Engineer: The target is lysozyme from Rhodobacterales: MHMTDRGLLALVRHEGLVPGPYLDVKNIWTFGIGHTAAAGPPDPARLPRGMPADLDAGIREAFRVFRTDLAAYEAEVLRAVKVPLEPHEFDALVSFHYNTGGIAKASLTRHLNAGNRAAAAPCLSAGEYRGR
The starting minibinder is: MDELLSSFSEFIRIIRERRGRISKEEALEYFAEAILEALSRRGYDPEEIRELVRRKLREYAEEFEALYGDVPPEYYAIGFFNLISEVMDEADQ

This is the structural model for those sequences.
């Protein structure tokens, strides 16, 4: 199961798209759509500074890295959530996990697995996670 | 997403071919048309959303210029995916 295009676009809008390396508000080197070295290569601190001379190539690299990172988060959501998910629910959980890293230990995950969708509903009804 | 990336690449190609021969305003018109074309393929009627797209693009361009100053017009395209997402959300309300 993979995020829908609508979920992807919402996540891109929330994370921002910067096709060159930059320091985020916590002074962590970042590239593309929220990518940091914690997620794997490339290490944004080692990328050439400034906007890429070939913007199309830079945007495509940002999305390539994003899809690689995203695949890991999608797999982790599928491992942690043991109940069937609607597409918009999956989008919201992946977005939550992408922002927090917390799908395995989150209370919303425990509620979903216990059959208590009402307790998880605020995160799921929008089809996206709007955390800070 | 492959279709959106293709639309993005086509816009970049158009602006590069015209580098030095078009105004910033002309580049933004090409950008508006690229957004409308991409959304048309996703089932939106261009005539229904044209004013929305133009408004969102004007707002975006003003913010972009305030933050980054005078940059080559192709760099406005960085906002392509956000603008698509925003228009879809507002049009669906």

Analyst: All structures and binding outcomes here are computed predictions, with nothing measured in an experiment.

Engineer: What does Ser6Tyr do in the binder's first helix?

Analyst: It is predicted to weaken binding. Serine only grazes the target's Arg60, and the much larger tyrosine does no more. Elsewhere the binder's Leu5 and Phe8 gain packing, while its Tyr75 loses the target's Leu55. These shifts don't clearly explain the decline.

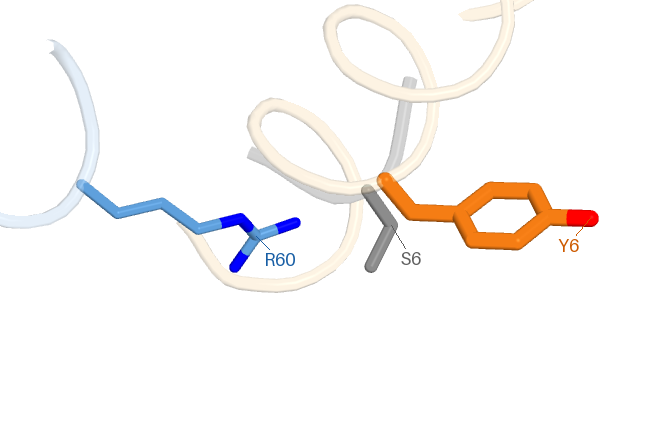
Ser6Tyr beside the target's Arg60, with the old side chain in gray, the new one in orange and target residues in blue. Here and below, any dashes link polar atoms that lie close in one sampled model; the description keeps to bonds found in a majority of the models.

Engineer: How about Leu5Tyr/Ile78Val, in the first and fourth helices?

Analyst: Predicted binding weakens sharply. Leu5 ordinarily rests against the target's Phe63, and Ile78 against its Pro19, Met51 and Leu55. Enlarging one side chain and shortening the other may spoil these hydrophobic fits, but the mutant has no reliable placement on the target, so its contacts are unknown.

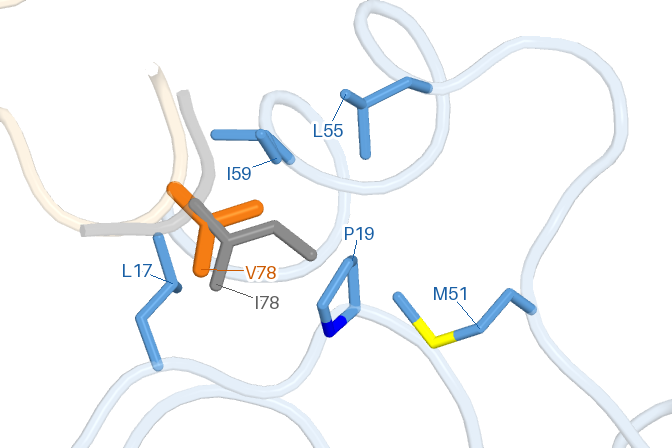
Ile78Val with the target's Leu17, Pro19, Met51, Leu55 and Ile59.

Engineer: And Ile84Leu/Asp92Gln, both in the fourth helix?

Analyst: That pair is predicted to weaken binding. Isoleucine and leucine alike only brush the target's Leu9. Asp92, however, forms a salt bridge with the target's Arg6, which neutral glutamine hardly reaches. The lost charge pair is a plausible cause, though the binder's Phe81 also slips off the target's Leu17.

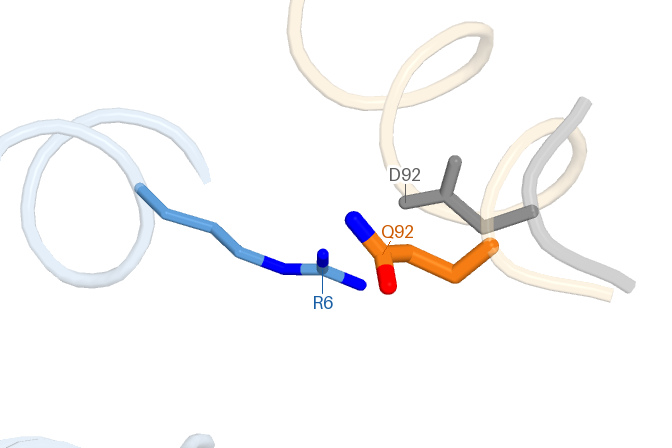
Asp92Gln near the target's Arg6.

Engineer: What happens with Met1His/Tyr75Val?

Analyst: Binding is expected to be far weaker, and the complex becomes too uncertain to read. At the binder's tip, Met1 normally lies across the target's Asp5, Leu8, Leu9 and Phe63. In the fourth helix, Tyr75 covers the target's Met51 and Leu55 and hydrogen-bonds to the backbone of Pro52. Histidine is more polar than methionine, and valine lacks tyrosine's reach, so either could be responsible.

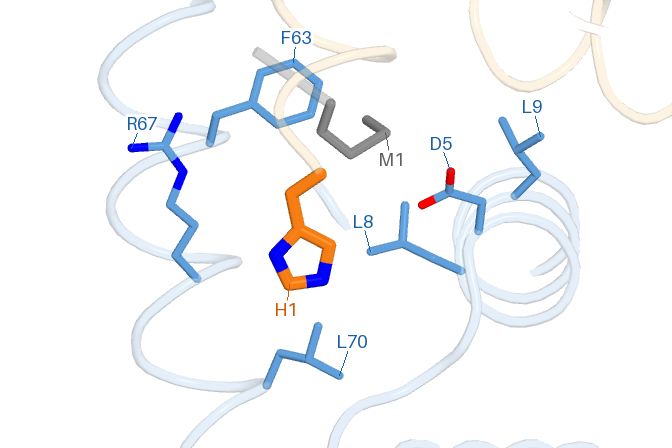
Met1His with the target's Asp5, Leu8, Leu9 and Phe63.

Engineer: What about bringing in aromatic rings with Arg16Tyr/Ile78Phe?

Analyst: They are predicted to weaken binding greatly. Tyrosine cannot reproduce the salt bridge from Arg16, in the first helix, to the target's Asp54, and phenylalanine may fit poorly where Ile78 sits. With no dependable pose for the mutant, both ideas are conjecture.

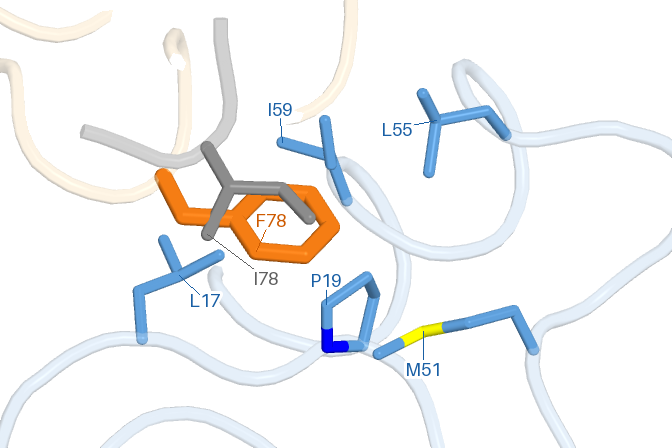
Ile78Phe with the target's Pro19, Met51 and Leu55.

Engineer: How does Ile12Glu/Arg16Lys fare in the first helix?

Analyst: The prediction is much weaker binding. Ile12 packs against the target's Leu55, whereas glutamate puts a negative charge near the target's Asp56. Lys16 loses the bridge to Asp54 and just skims the target's Ala53. Trading hydrophobic contact for repulsion looks costly, although the pair doesn't isolate that effect.

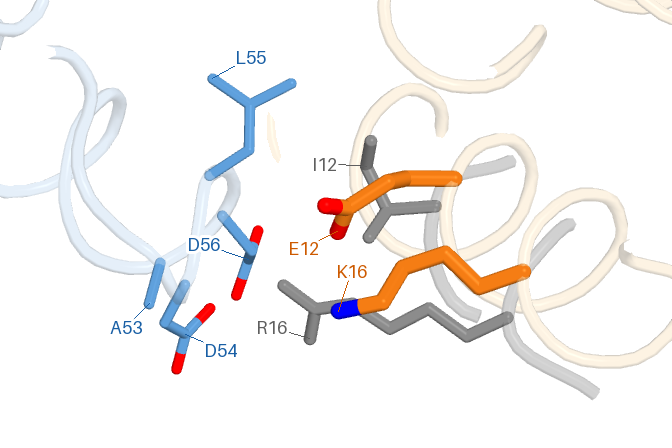
Ile12Glu/Arg16Lys with the target's Ala53, Asp54, Leu55 and Asp56.

Engineer: What of Phe81Met/Met88Leu in the fourth helix?

Analyst: This mutant is predicted to weaken binding severely, and no trustworthy pose emerges. Phe81 had filled a hydrophobic patch formed by the target's Leu9, Leu17, Ile59 and Phe63, while Met88 lay along the target's Arg6 and hydrogen-bonded to it through the backbone. Both replacements are hydrophobic, so shape probably matters too.

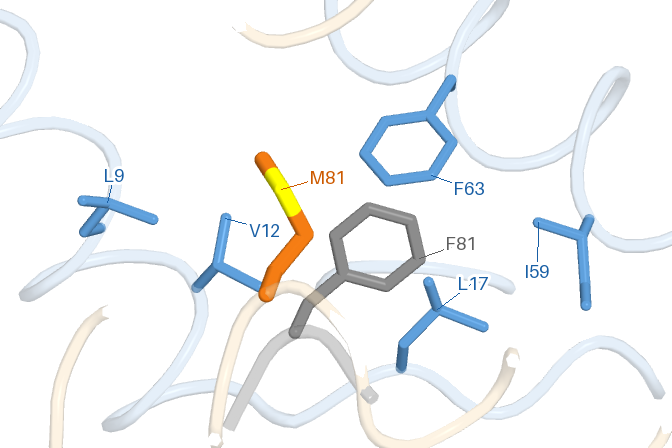
Phe81Met with the target's Leu9, Val12, Leu17, Ile59 and Phe63.

Engineer: Does Tyr60Trp in the third helix make a difference?

Analyst: Predicted binding is essentially unchanged. Neither ring makes lasting contact with the target, and new packing between the binder's Phe8 and the target's Leu55 brings no evident benefit.

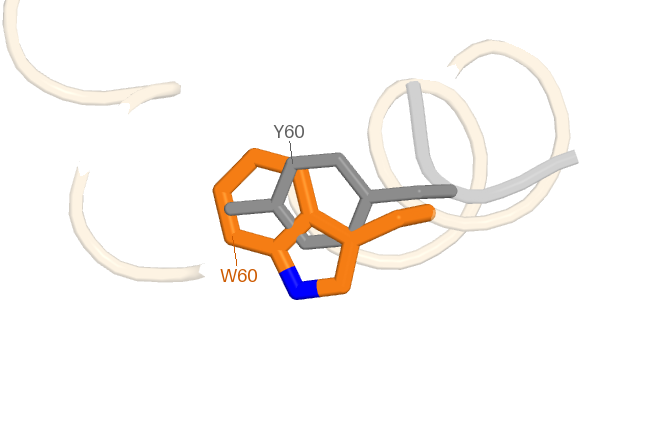
Tyr60Trp, with no target residue close enough to draw.

Engineer: And Leu5Phe/Phe81Asn?

Analyst: A large loss of binding is predicted. Small, polar asparagine would cover the hydrophobic patch under Phe81 poorly, and phenylalanine may crowd the spot where Leu5 meets the target's Phe63. The mutant's placement is uncertain, so neither explanation can be checked.

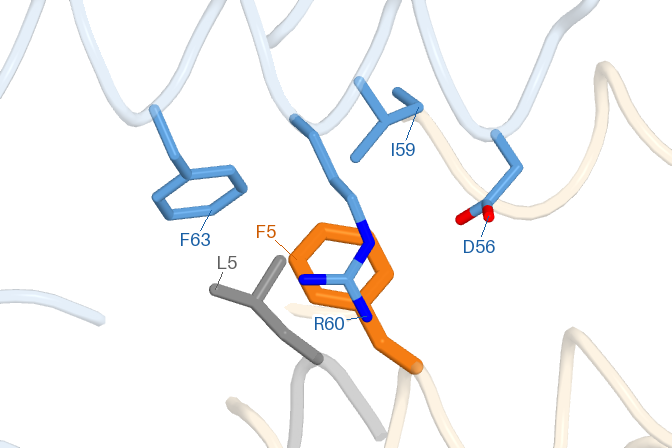
Leu5Phe, overlaid on the earlier design's pose, with the target's Asp56, Ile59, Arg60 and Phe63.

Engineer: Where does Arg16Gly/Ile78Trp come out?

Analyst: It is predicted to weaken binding drastically. Glycine gives up the bridge to the target's Asp54 and tends to destabilize helices. Trp78 keeps the target's Met51 and Leu55 but loses Pro19, and the binder's Tyr75 no longer packs on either Met51 or Leu55. The bulky ring may be displacing its neighbor.

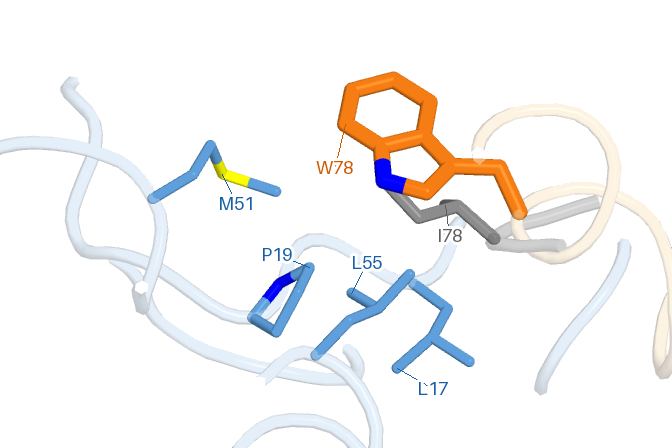
Ile78Trp with the target's Leu17, Pro19, Met51 and Leu55.

Engineer: What about the conservative pair Arg16Lys/Glu47Asp?

Analyst: It leaves predicted binding about level. Position 47, in the third helix, has no stable target contact with either acid. Lys16 again loses the bridge to the target's Asp54, which suggests that this bridge is dispensable and that glutamate was the main problem in Ile12Glu/Arg16Lys.

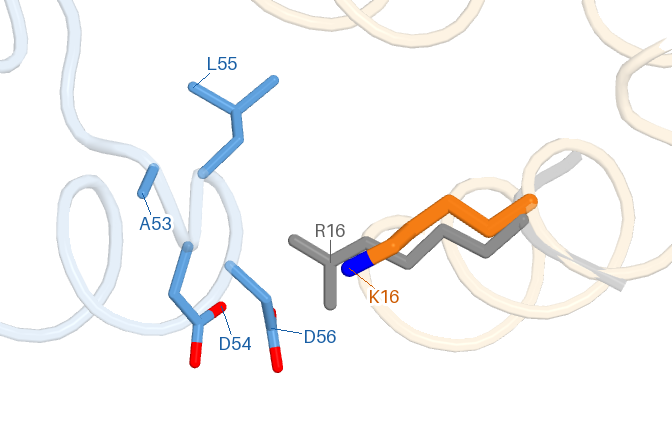
Arg16Lys with the target's Ala53, Asp54, Leu55 and Asp56.

Engineer: What does Arg42Asn do in the second helix?

Analyst: Binding is predicted to stay much the same, so the starting sequence is still the best design so far. Arg42's salt bridge to the target's Asp5 disappears, and asparagine makes no lasting contact. Perhaps the bridge adds little, or new packing of the binder's Met88 on the target's Leu9 compensates.

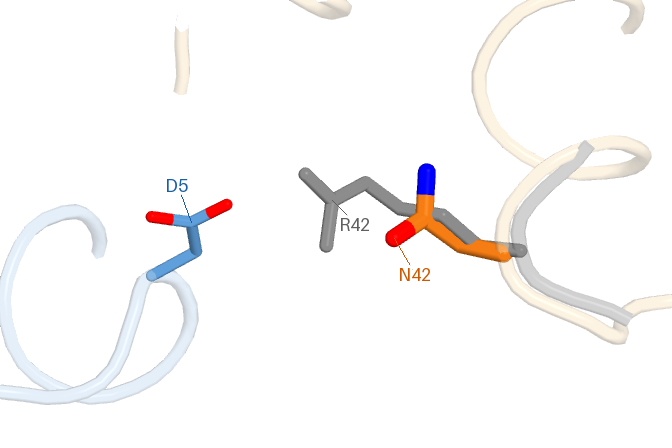
Arg42Asn near the target's Asp5.

Engineer: And Arg42Tyr at the same position?

Analyst: That substitution is predicted to strengthen binding. In place of the salt bridge, tyrosine both hydrogen-bonds to the target's Asp5 and packs against it. The binder's Tyr44 also gains a hydrogen bond to the target's Arg6, Phe8 meets the target's Asp56, and Met88 reaches its Leu9. Asparagine gave that Met88 contact too, so the ring's fit and the new hydrogen bonds are likelier explanations. This becomes the best design so far.

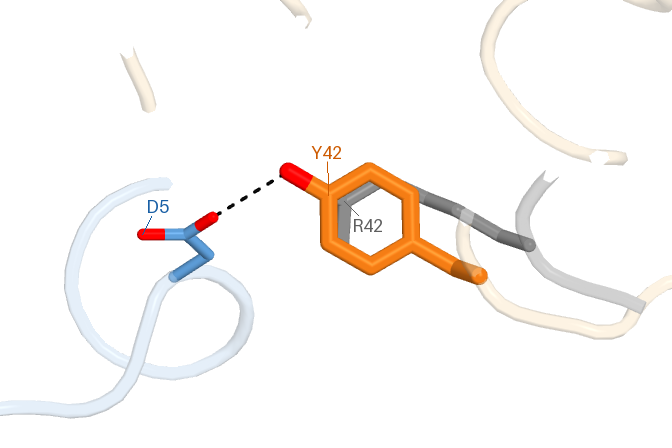
Arg42Tyr with the target's Asp5.

Engineer: On that background, what does Phe8Leu/Asn82Ala do?

Analyst: Predicted binding strengthens. In the first helix, Phe8 had spanned the target's Leu55, Asp56 and Ile59, and leucine keeps only Ile59. In the fourth, alanine packs on the target's Arg13 as asparagine did, and it favors helices more. The binder's Ile12, Phe81 and Ile84 gain the target's Asp56, Val12 and Leu9 respectively, while Ile78 loses Leu55 and Phe81 loses Ile59. Smaller side chains may let the helices settle better, but neither substitution can be credited alone. Both are carried forward with Tyr42.

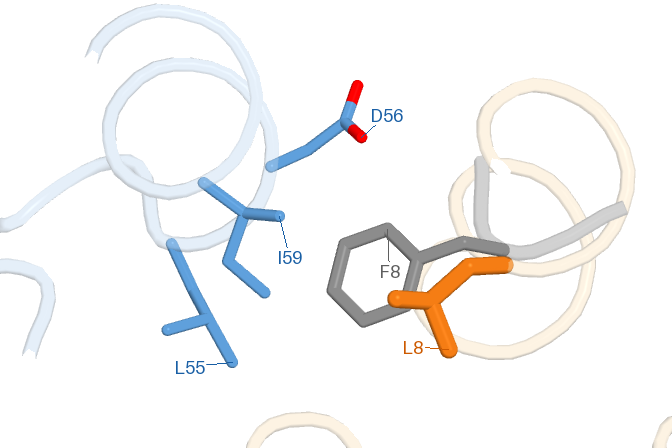
Phe8Leu with the target's Leu55, Asp56 and Ile59.

Engineer: How does Leu5Tyr/Arg16Ala compare with that design?

Analyst: It is predicted to weaken binding. Tyr5 keeps the target's Phe63 and adds Arg60, while Ala16 drops the Asp54 bridge. The binder's Met1 also loses the target's Leu8, and Phe81 loses its Val12. Since the bridge seemed dispensable earlier, the larger ring may be disturbing nearby packing, though alanine could contribute.

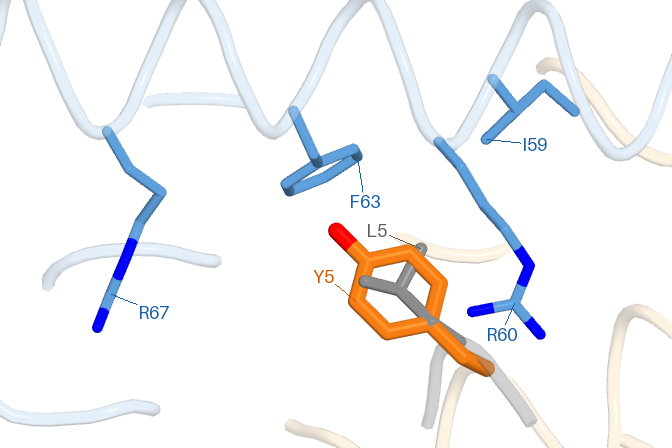
Leu5Tyr with the target's Ile59, Arg60, Phe63 and Arg67.

Engineer: What about Asp70Glu, in a binder loop?

Analyst: No appreciable change in binding is predicted. The charge is preserved, and neither side chain engages the target consistently.

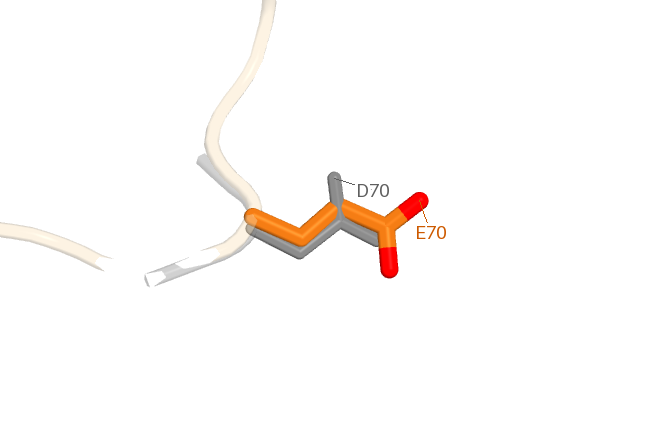
Asp70Glu, with no target residue near enough to show.

Engineer: And the more hydrophobic Asp2Phe/Ala82Leu?

Analyst: Predicted binding holds roughly steady, so the pair is not kept. At the start of the first helix, Asp2's salt bridge to the target's Arg67 gives way to packing on Phe63, Phe66 and Arg67. Leu82 touches the target's Arg13 as alanine did. The binder's Glu86 gains a bridge to Arg13, but its Glu3 nears the like-charged target Asp5, and its Phe81 loses Leu17. Gains and losses may cancel.

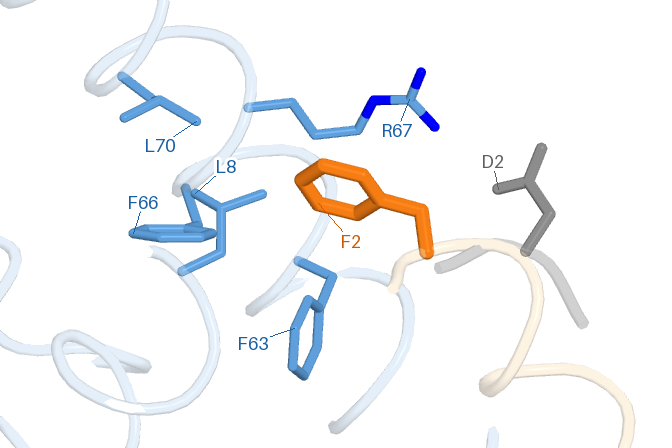
Asp2Phe with the target's Phe63, Phe66 and Arg67.

Engineer: What does Tyr75His do?

Analyst: It is predicted to leave binding about where it was. Histidine retains the target's Leu55 and lets go of Met51, so a smaller ring seems adequate here. Tyrosine stays.

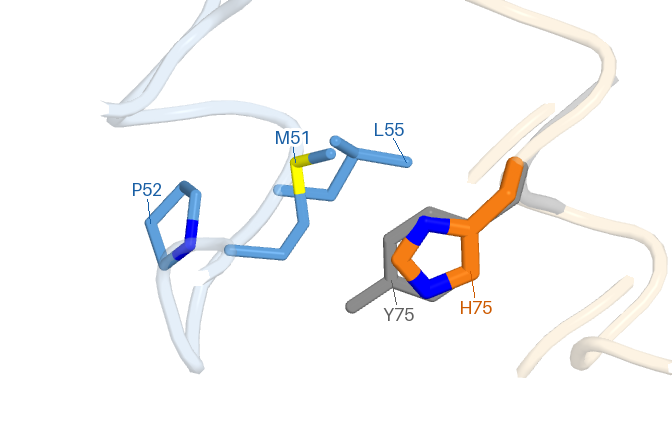
Tyr75His with the target's Met51, Pro52 and Leu55.

Engineer: Which design is best overall?

Analyst: The one carrying Phe8Leu/Arg42Tyr/Asn82Ala, which has a confidently modelled interface and is predicted to bind much more strongly than the start. Its sequence is: MDELLSSLSEFIRIIRERRGRISKEEALEYFAEAILEALSRYGYDPEEIRELVRRKLREYAEEFEALYGDVPPEYYAIGFFALISEVMDEADQ

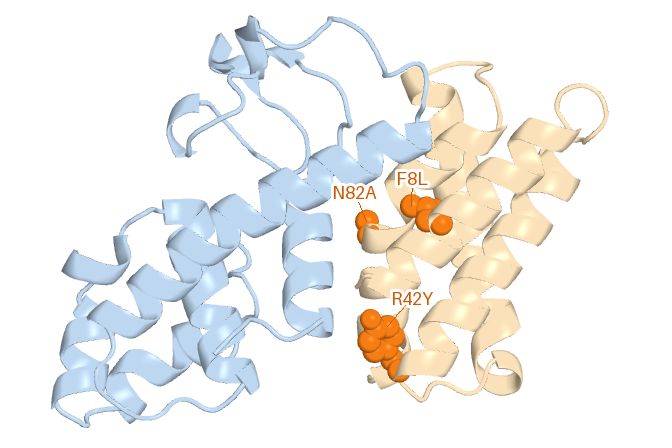
The final complex, with the target in pale blue, the binder in pale orange and side chains that differ from the start as orange spheres.

Engineer: What does this target want from a binder?

Analyst: The predictions favor well-fitted hydrophobic side chains, mainly on the first and fourth helices. The binder's Met1, Leu5 and Phe81 cover the target's surface around Leu9 and Phe63, and its Leu8 meets Ile59. Its Ile12, Tyr75 and Ile78 cover the patch of Leu55, Met51 and Pro19, with histidine tolerated at 75.

Around that core, the predictions favor tyrosine at binder position 42 against the target's Asp5, and leucine at 8 together with alanine at 82. The binder's Asp89 pairs with the target's Arg6 and Arg13, and Asp92 with Arg6, so acids appear to suit that edge. The salt bridges to the target's Asp5 and Asp54 seem less important.

The predictions argue against an acid at binder position 12, tyrosine at 6, bulky rings at 5 or 78, shortening Ile78, and replacing Met1, Phe81 or Asp92. Apart from tyrosine at 6, those warnings come from paired substitutions, so the blame on any single position remains an inference.